# Designing a minibinder for an allene oxide cyclase barrel-like domain

A glutamate sat in the middle of this binding site, a charged side chain among the phenylalanines, valines and leucines of a sheet of strands. The target was an allene oxide cyclase barrel-like domain-containing protein from Propionibacteriales, and the binder was an 86-residue helical minibinder. All structures and effects described here came from computational predictions of the interface, with nothing measured.

Target: MTAVLGSAAAVCAFSIPAASANSPAQHFVQDATGDVLDCGSVVYSITSGSIKLVLHEGTSASGNTNVTGTVTTQAVVAKDEAGNVYSVRGTEWFGATENAQQGTFQATFTAELQVVAKGSGRVDNVKVMEHITIVNDNVNEFDFGTCVAP

Starting binder: MSEKEIEILEEFFDDVEELFEDDDVSAEKLMEKISEYKKNNPGFSLSGGMAYGPYAPLAILLLLVKNGKKSLYKKFKNKILKKFRR

Backbone model:
């Protein structure tokens, strides 16, 4: 142990600081009703369905944390302001890193969603990226992408 | 957003902020709170504002809650509320 002395207990302590390289994924399902996809000229309001959220977390030896995850639609139906009905299919990916020494946080979000009119096929693609950083308590948000309305 | 919808969203953010204060913060507690507000307030949503990943606000909140970042959470809350008040 200690040999550790180091004992199994010390080994366990050693493991805690360094070796959480692969935490089990966390899974959540959330009702998507009432959620909105705002394309500016067209607003899609979700009337039924859910999202599945999956999270993965890792911590480096230097103490920086990394979290990645996905949000995937499950049977999501939406309407526009005129009452046309669509399905919403796809995934949003996200990743975040915290630098523990500098106290900085950054996250990136990428969405690839298809908004498909019932009966007529694909009508709109949402391909967007959002990046946020927080440095010295300043929040900077940067948005990139397109939302092609029908 | 209506003033009433903004008030409900502010109440939601206050409830989430309390999770940080009581060491009760977790991804599960955040998701439970969201479900509670969706059940009690038809139309409650964290999405919207722009044509960007509609679940980015949820994902950001989840990341901030999971990592216990209360001060960052407050700044994010203010940014979201500002977007909705435009």
């Amino acid at each position: 142990m200690t040999a550790v002395l180091g004992s199994a207990a010390a080994v366990c302590a050693f493991s805690i600081p360094a070796a959480s390289a692969n935490s089990p994924a966390q899974h959540f399902v959330q009702d998507a009703t009432g959620d909105v996809l705002d394309c500016g000229s067209v607003v899609y309001s979700i009337t039924s369905g859910s999202i599945k959220l999956v999270l993965h977390e890792g911590t480096s030896a230097s103490g920086n944390t990394n979290v990645t995850g996905t949000v995937t639609t499950q049977a999501v139906v939406a309407k526009d302001e005129a009452g046309n009905v669509y399905s919403v299919r796809g995934t949003e990916w996200f990743g975040a890193t915290e630098n523990a020494q500098q106290g900085t946080f950054q996250a990136t979000f990428t969405a690839e969603l298809q908004v498909v009119a019932k009966g007529s096929g694909r009508v709109d693609n949402v391909k967007v990226m959002e990046h946020i950083t927080i440095v010295n308590d300043n929040v900077n948000e940067f948005d990139f992408g397109t939302c092609v309305a029908p | 957003m209506s003033e009433k919808e903004i008030e409900i969203l502010e109440e939601f953010f206050d409830d989430v902020e309390e999770l940080f204060e009581d060491d009760d913060v977790s991804a599960e507690k955040l998701m439970e709170k969201i479900s509670e507000y969706k059940k009690n307030n038809p139309g409650f949503s964290l999405s919207g504002g722009m044509a960007y990943g509609p679940y980015a606000p949820l994902a950001i909140l989840l990341l901030l809650v999971k990592n216990g970042k209360k001060s960052l959470y407050k700044k994010f809350k203010n940014k979201i509320l500002k977007k909705f008040r435009r």

That glutamate was the target's E92. Binder helix 3 lay across it and the surrounding hydrophobic face, flanked by helices 2 and 4. Each mutant was made from the best design so far, called the reference, and compared with it.

## Helix 2 and the loop at the edge of the site

The predicted consequence of K38->R, I60->V, K69->P and L72->R was a loss in binding. In helix 2, arginine kept the lysine's salt bridge to the target's D35, while V60 in helix 3 still touched the target's F109. Loop residue 69 lost its salt bridge to the target's E98, and R72 in helix 4 formed one instead, leaving the target's I134. The binder shifted, and no single cause stood out.

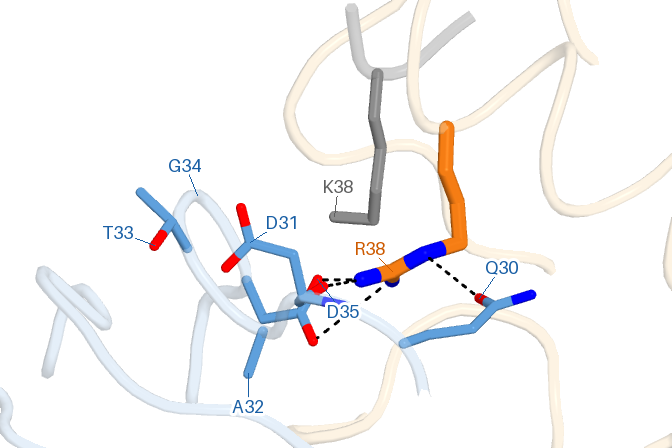
K38->R beside the target's Q30, D31 and D35, with the old side chain gray, the new one orange and target residues blue. Each close-up shows one of several predicted models, with close polar atoms joined by dashes; the text goes by what most predictions agree on, which may be fewer bonds.

Y52->L with K75->F weakened predicted binding. Loop residue 52, previously at the margin, settled against the target's L37, I46, I51 and L113. However, phenylalanine in helix 4 lost the lysine's hydrogen bond to the target's D137 backbone, and the binder's S45 and S47 lost theirs as the pose moved. The new hydrophobic packing apparently did not cover that cost.

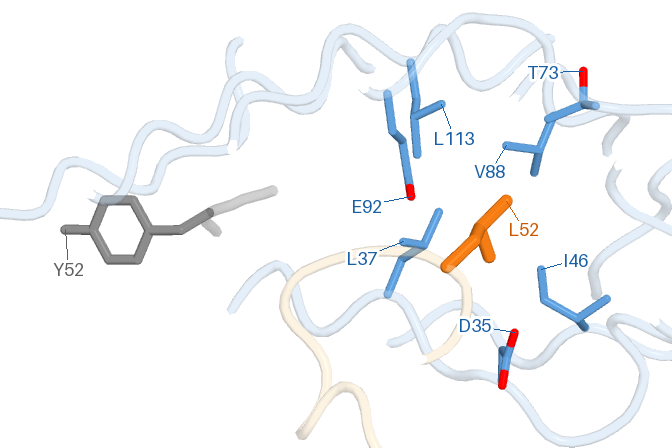
Y52->L near the target's L37, I46 and L113, with the old binder overlaid on the new pose.

With A51->L, Y55->N, L63->S and L72->A, the binder was expected to bind about as tightly, so the reference stayed. In helix 3, asparagine traded the tyrosine's contacts with the target's D35, I51 and V71 for a side-chain hydrogen bond to E92. Serine left the leucine's patch around the target's F94 for F105. The binder's L51 lost a backbone bond to the target's D38, and A72 still touched I134. The contacts did not explain why these losses were tolerated.

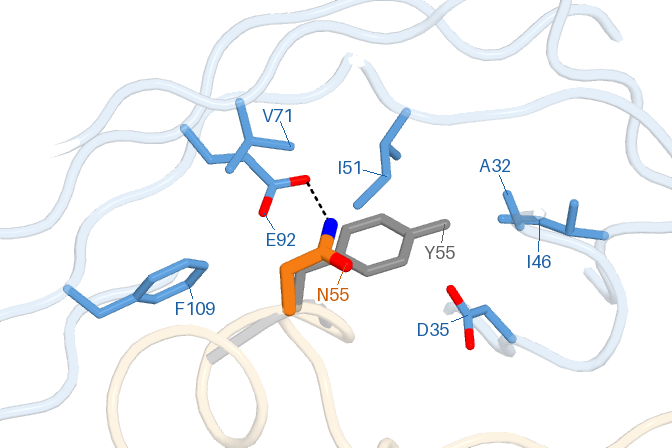
Y55->N among the target's D35, I51, V71 and E92.

The K38->Q, A51->N mutant was judged worse in predicted binding. Neutral glutamine bonded to the target's D31 backbone but could not keep the salt bridge to D35. In the loop, asparagine rested against the target's D38 without the former backbone hydrogen bond. Either loss could have contributed to the shifted pose.

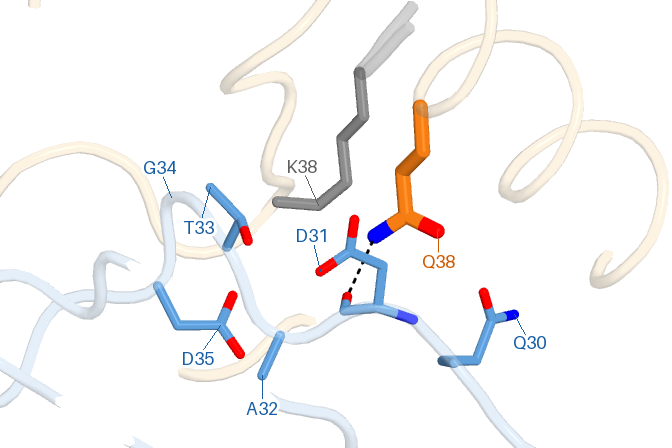
K38->Q beside the target's D31, T33 and D35.

Taken together, E28->P, S35->Q, L63->P and K79->I appeared to disfavor binding strongly in the model. The binder's P28 still touched the target's F28, but Q35 lost the serine's hydrogen bond to Q30, P63 nearly left the hydrophobic face, and I79 in helix 4 lost contact with E141. Proline lacks the amide hydrogen that helices rely on, so placing it in helices 2 and 3 probably did much of the damage.

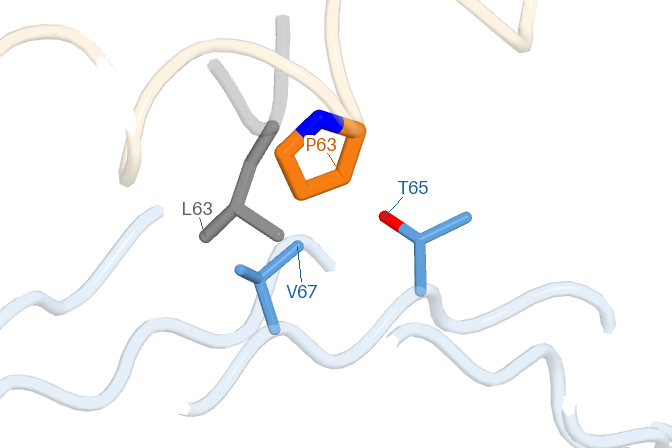
L63->P near the target's T65 and V67, with the old binder overlaid on the new pose.

## Helix 3 and the hydrophobic face

G43->L, G49->A, Y55->W and K66->S made essentially no difference to predicted binding and were not kept. Neither new loop residue made steady contact. Tryptophan preserved the tyrosine's hydrogen bond to the target's D35 and its packing on I51 and V71, adding I46 and T73. Another aromatic donor therefore seemed to fit. Farther along helix 3, serine replaced the salt bridge to the target's E57 with a hydrogen bond.

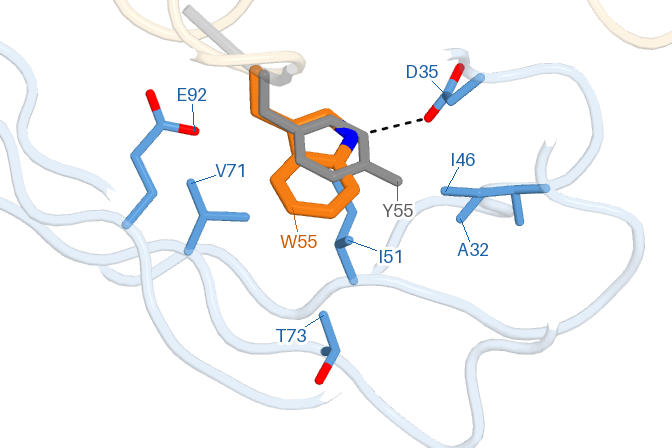
Y55->W among the target's D35, I46, I51, V71 and T73.

S35->H, M50->Y, Y55->S and A56->I lowered predicted affinity. Histidine lost the bond to the target's Q30, while tyrosine in the loop picked up E130. The binder's S55 reached the target's E92 but not D35, and I56 stayed on F109 without the alanine's backbone bond to E92. The neighboring P54 came off the target's L37 and L113, suggesting that the start of helix 3 had been unseated.

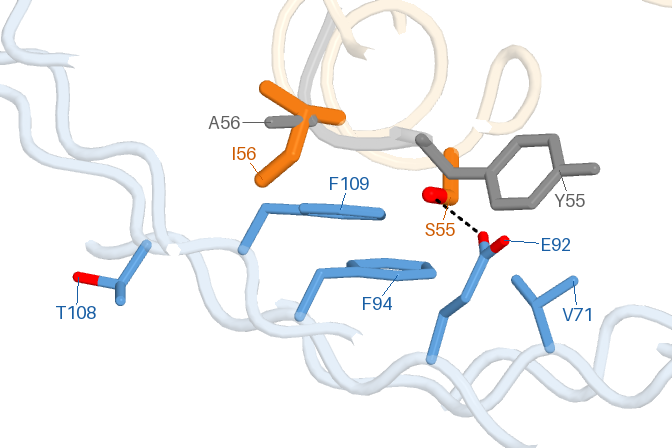
Y55->S and A56->I near the target's E92, F94 and F109, with the old binder overlaid on the new pose.

With A59->I and N67->A, both in helix 3, expected binding was about as tight as the reference's. Isoleucine extended the alanine's packing on the target's F94 and F109 to V71 and E92, while position 67 stayed peripheral. The backbone bonds from binder residues 55 and 56 to E92 disappeared, perhaps cancelling the extra packing.

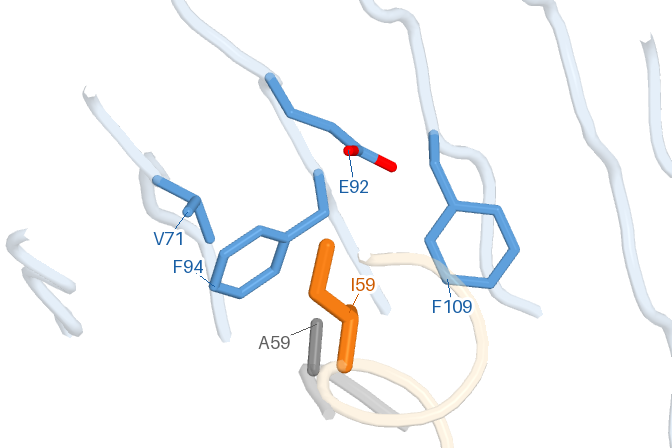
A59->I against the target's V71, E92, F94 and F109.

The mutant carrying M31->Q, I34->P, S35->P and R86->E was judged far worse in predicted binding. No reliable complex emerged, so its contacts could not be read. The original helix 2 residues had engaged the target's F28 and Q30, whereas the terminal arginine had no stable partner. Adjacent prolines plausibly broke that helix.

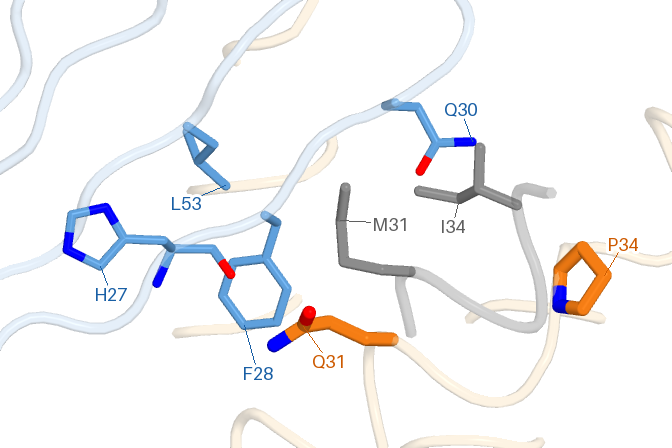
M31->Q and I34->P near the target's F28, Q30 and L53, with the variant overlaid on the earlier pose.

As a pair, K38->E and A59->W appeared strongly unfavorable for modelled binding. Glutamate lost the salt bridge, bringing a negative charge to a position that had faced the target's D35. Tryptophan touched the target's L53 and F94 but no longer F109, and the binder moved. Charge reversal and excess bulk were both reasonable suspects.

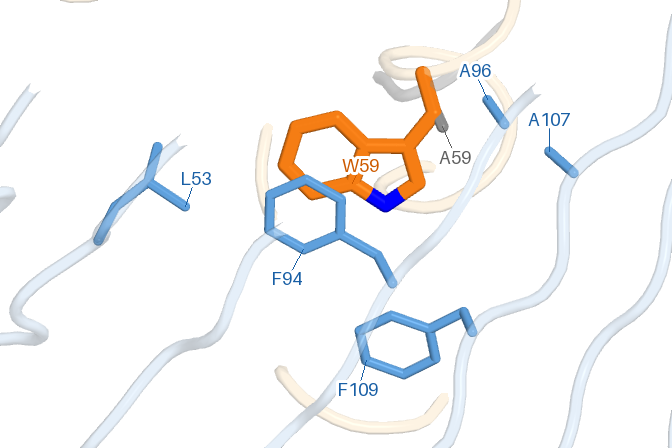
A59->W near the target's L53, F94 and F109, with the old binder overlaid on the new pose.

For E28->D with A59->I, the predicted result was no real change, and again the reference stayed. The shorter aspartate only grazed the target's F28. Isoleucine added the target's L53 and V71 to its contacts, but the binder's A56 again lost its backbone bond to E92. Position 59 seemed to accept moderate bulk without profiting from it.

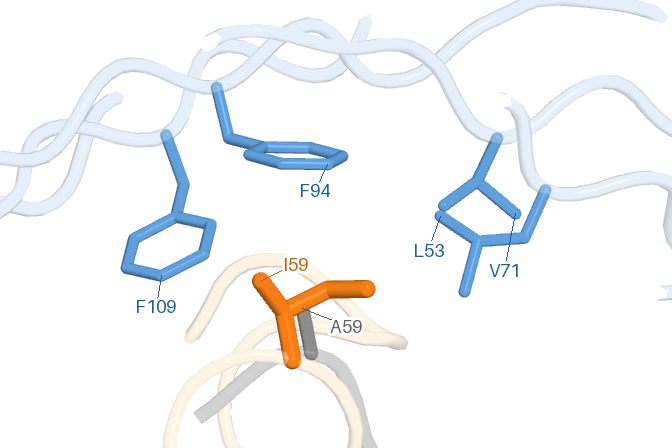
A59->I against the target's L53, V71, F94 and F109.

A59->R with L63->Y sharply weakened predicted binding. Arginine formed a salt bridge with the target's E92, and tyrosine hydrogen-bonded to E98. Yet the tyrosine gave up the leucine's packing on the target's F94, A96 and F109, and the pose shifted. Fitting two large polar side chains against this face probably cost more than their new bonds returned.

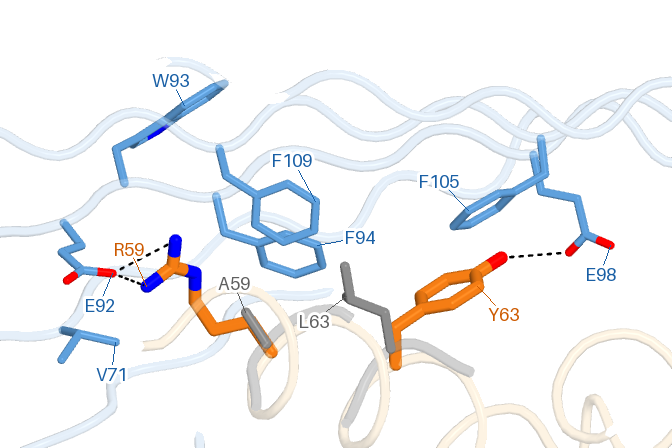
A59->R and L63->Y near the target's E92, F94, E98 and F105.

With Y55->L and L62->F, the binder was expected to bind less tightly. The new leucine kept contact with the target's I51 and V71 but could not hydrogen-bond to D35. Phenylalanine moved off the target's L53 toward E57 and V67, and the binder's S45 and S47 lost their hydrogen bonds. Hydrophobic contact alone may have been too little to hold the pose.

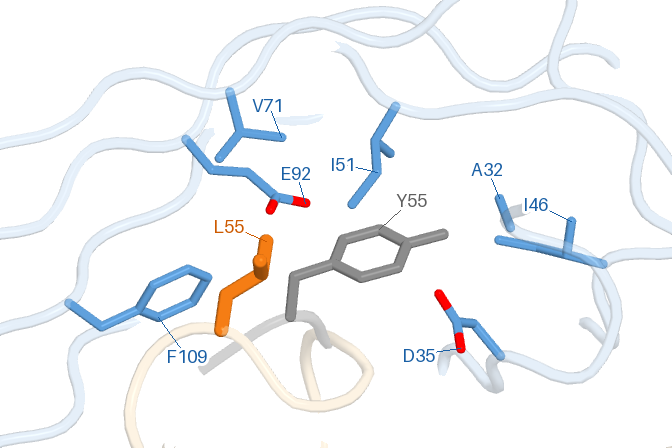
Y55->L among the target's D35, I51, V71 and F109.

The A51->W, Y55->N mutant was rated worse in computed binding. Tryptophan lay on the target's V36 and lost the backbone bond to D38, while asparagine found no lasting partner in the shifted complex. Since Y55->N had been tolerated in an earlier combination, its effect seemed to depend on the accompanying substitutions.

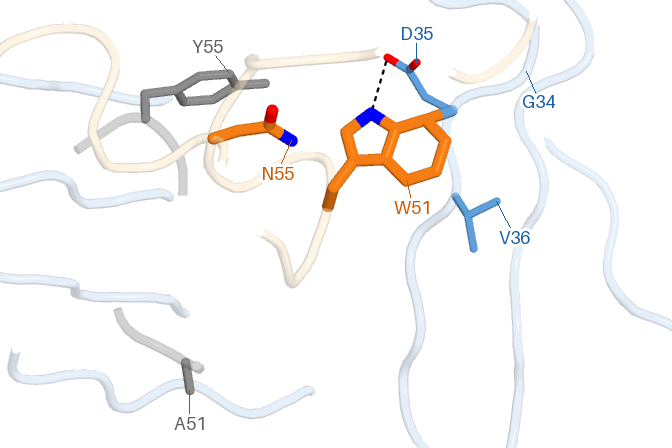
A51->W and Y55->N near the target's G34, D35 and V36, with the old binder overlaid on the new pose.

## The rim of the site and its contacts with the loop and helices

Taken together, M50->E, A51->L, N67->L and L72->A appeared to favor binding in the model, and this mutant became the reference. Position 50 stayed peripheral, and L51 exchanged the backbone bond to the target's D38 for a light touch on F144 and G145. At the end of helix 3, leucine packed against the target's F105, which the asparagine had not reached. The binder's A72 left F105 but kept I134. A51->L and L72->A had already appeared in a neutral mutant, making N67->L an attractive explanation, though it was never tested alone.

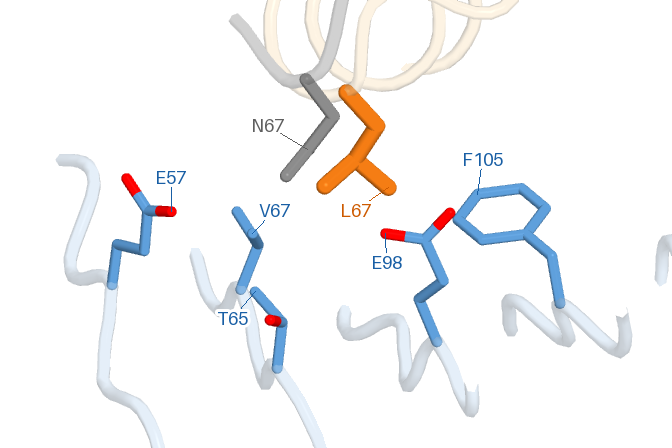
N67->L near the target's T65, V67 and F105.

The predicted consequence of F44->L and A59->P was a large loss against this new reference. Loop position 44 had contributed little contact and now made none steadily. Proline kept the target's F94 but lost F109, and as the binder moved, its K38 and S45 lost hydrogen bonds to the target's T33 and D35. Distortion of helix 3 was the likeliest cause.

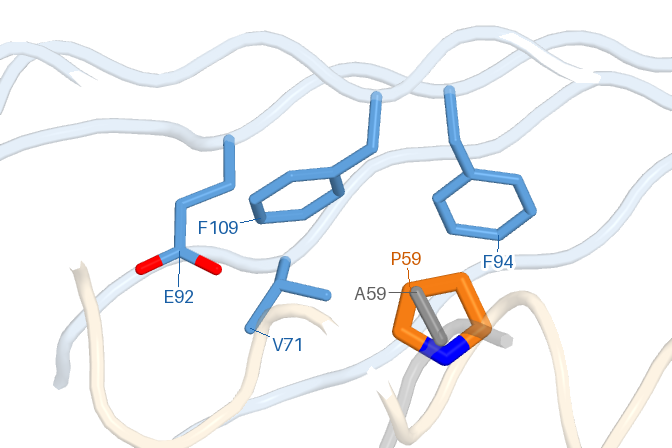
A59->P near the target's E92, F94 and F109.

G53->D with K79->R improved predicted binding, and both were carried forward. In helix 4, the lysine had only brushed the target's V139 and E141, whereas arginine hydrogen-bonded to the V139 backbone and formed a salt bridge with E141. Just before helix 3, aspartate replaced the glycine's backbone bond to the target's E130 with packing on V126 and V128. It also sat close to the like-charged E92, so arginine offered the simpler explanation, although the two effects were not separated.

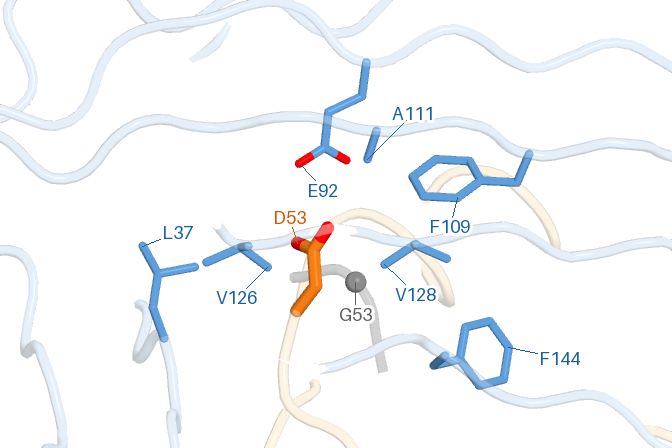
G53->D among the target's E92, V126, V128 and F144.

## The interface as a whole

That mutant was the best overall, with a confidently modelled interface and far better predicted binding than the start. It carried M50->E, A51->L, G53->D, N67->L, L72->A and K79->R.

Final binder: MSEKEIEILEEFFDDVEELFEDDDVSAEKLMEKISEYKKNNPGFSLSGGELYDPYAPLAILLLLVKLGKKSAYKKFKNRILKKFRR

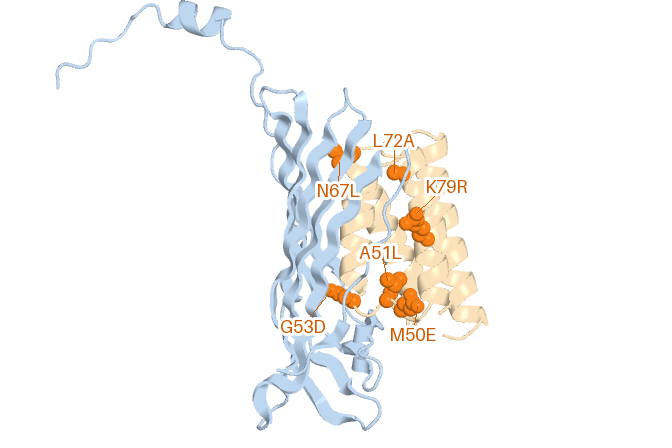
The final complex, with the target pale blue, the binder pale orange and side chains differing from the start as orange spheres.

The predictions favored an intact helix 3 on the target's hydrophobic face. Binder position 55 suited an aromatic hydrogen-bond donor, tyrosine or tryptophan, reaching the target's D35, I51 and V71. Position 59 suited alanine or isoleucine against F94 and F109. Leucines at 63 and 67 covered the patch around the target's V67 and F105, although serine at 63 was tolerated in one combination.

Around that core, the models favored K38 opposite the target's D35, S35 beside Q30, R79 and K83 opposite E141, and loop serines 45 and 47 bonding to the V36 backbone. They disfavored mutants with new prolines inside helices, tryptophan or arginine at 59, or any tested replacement for K38. Extra contacts, even a salt bridge to the central E92, did not improve predicted binding in any mutant whose pose shifted.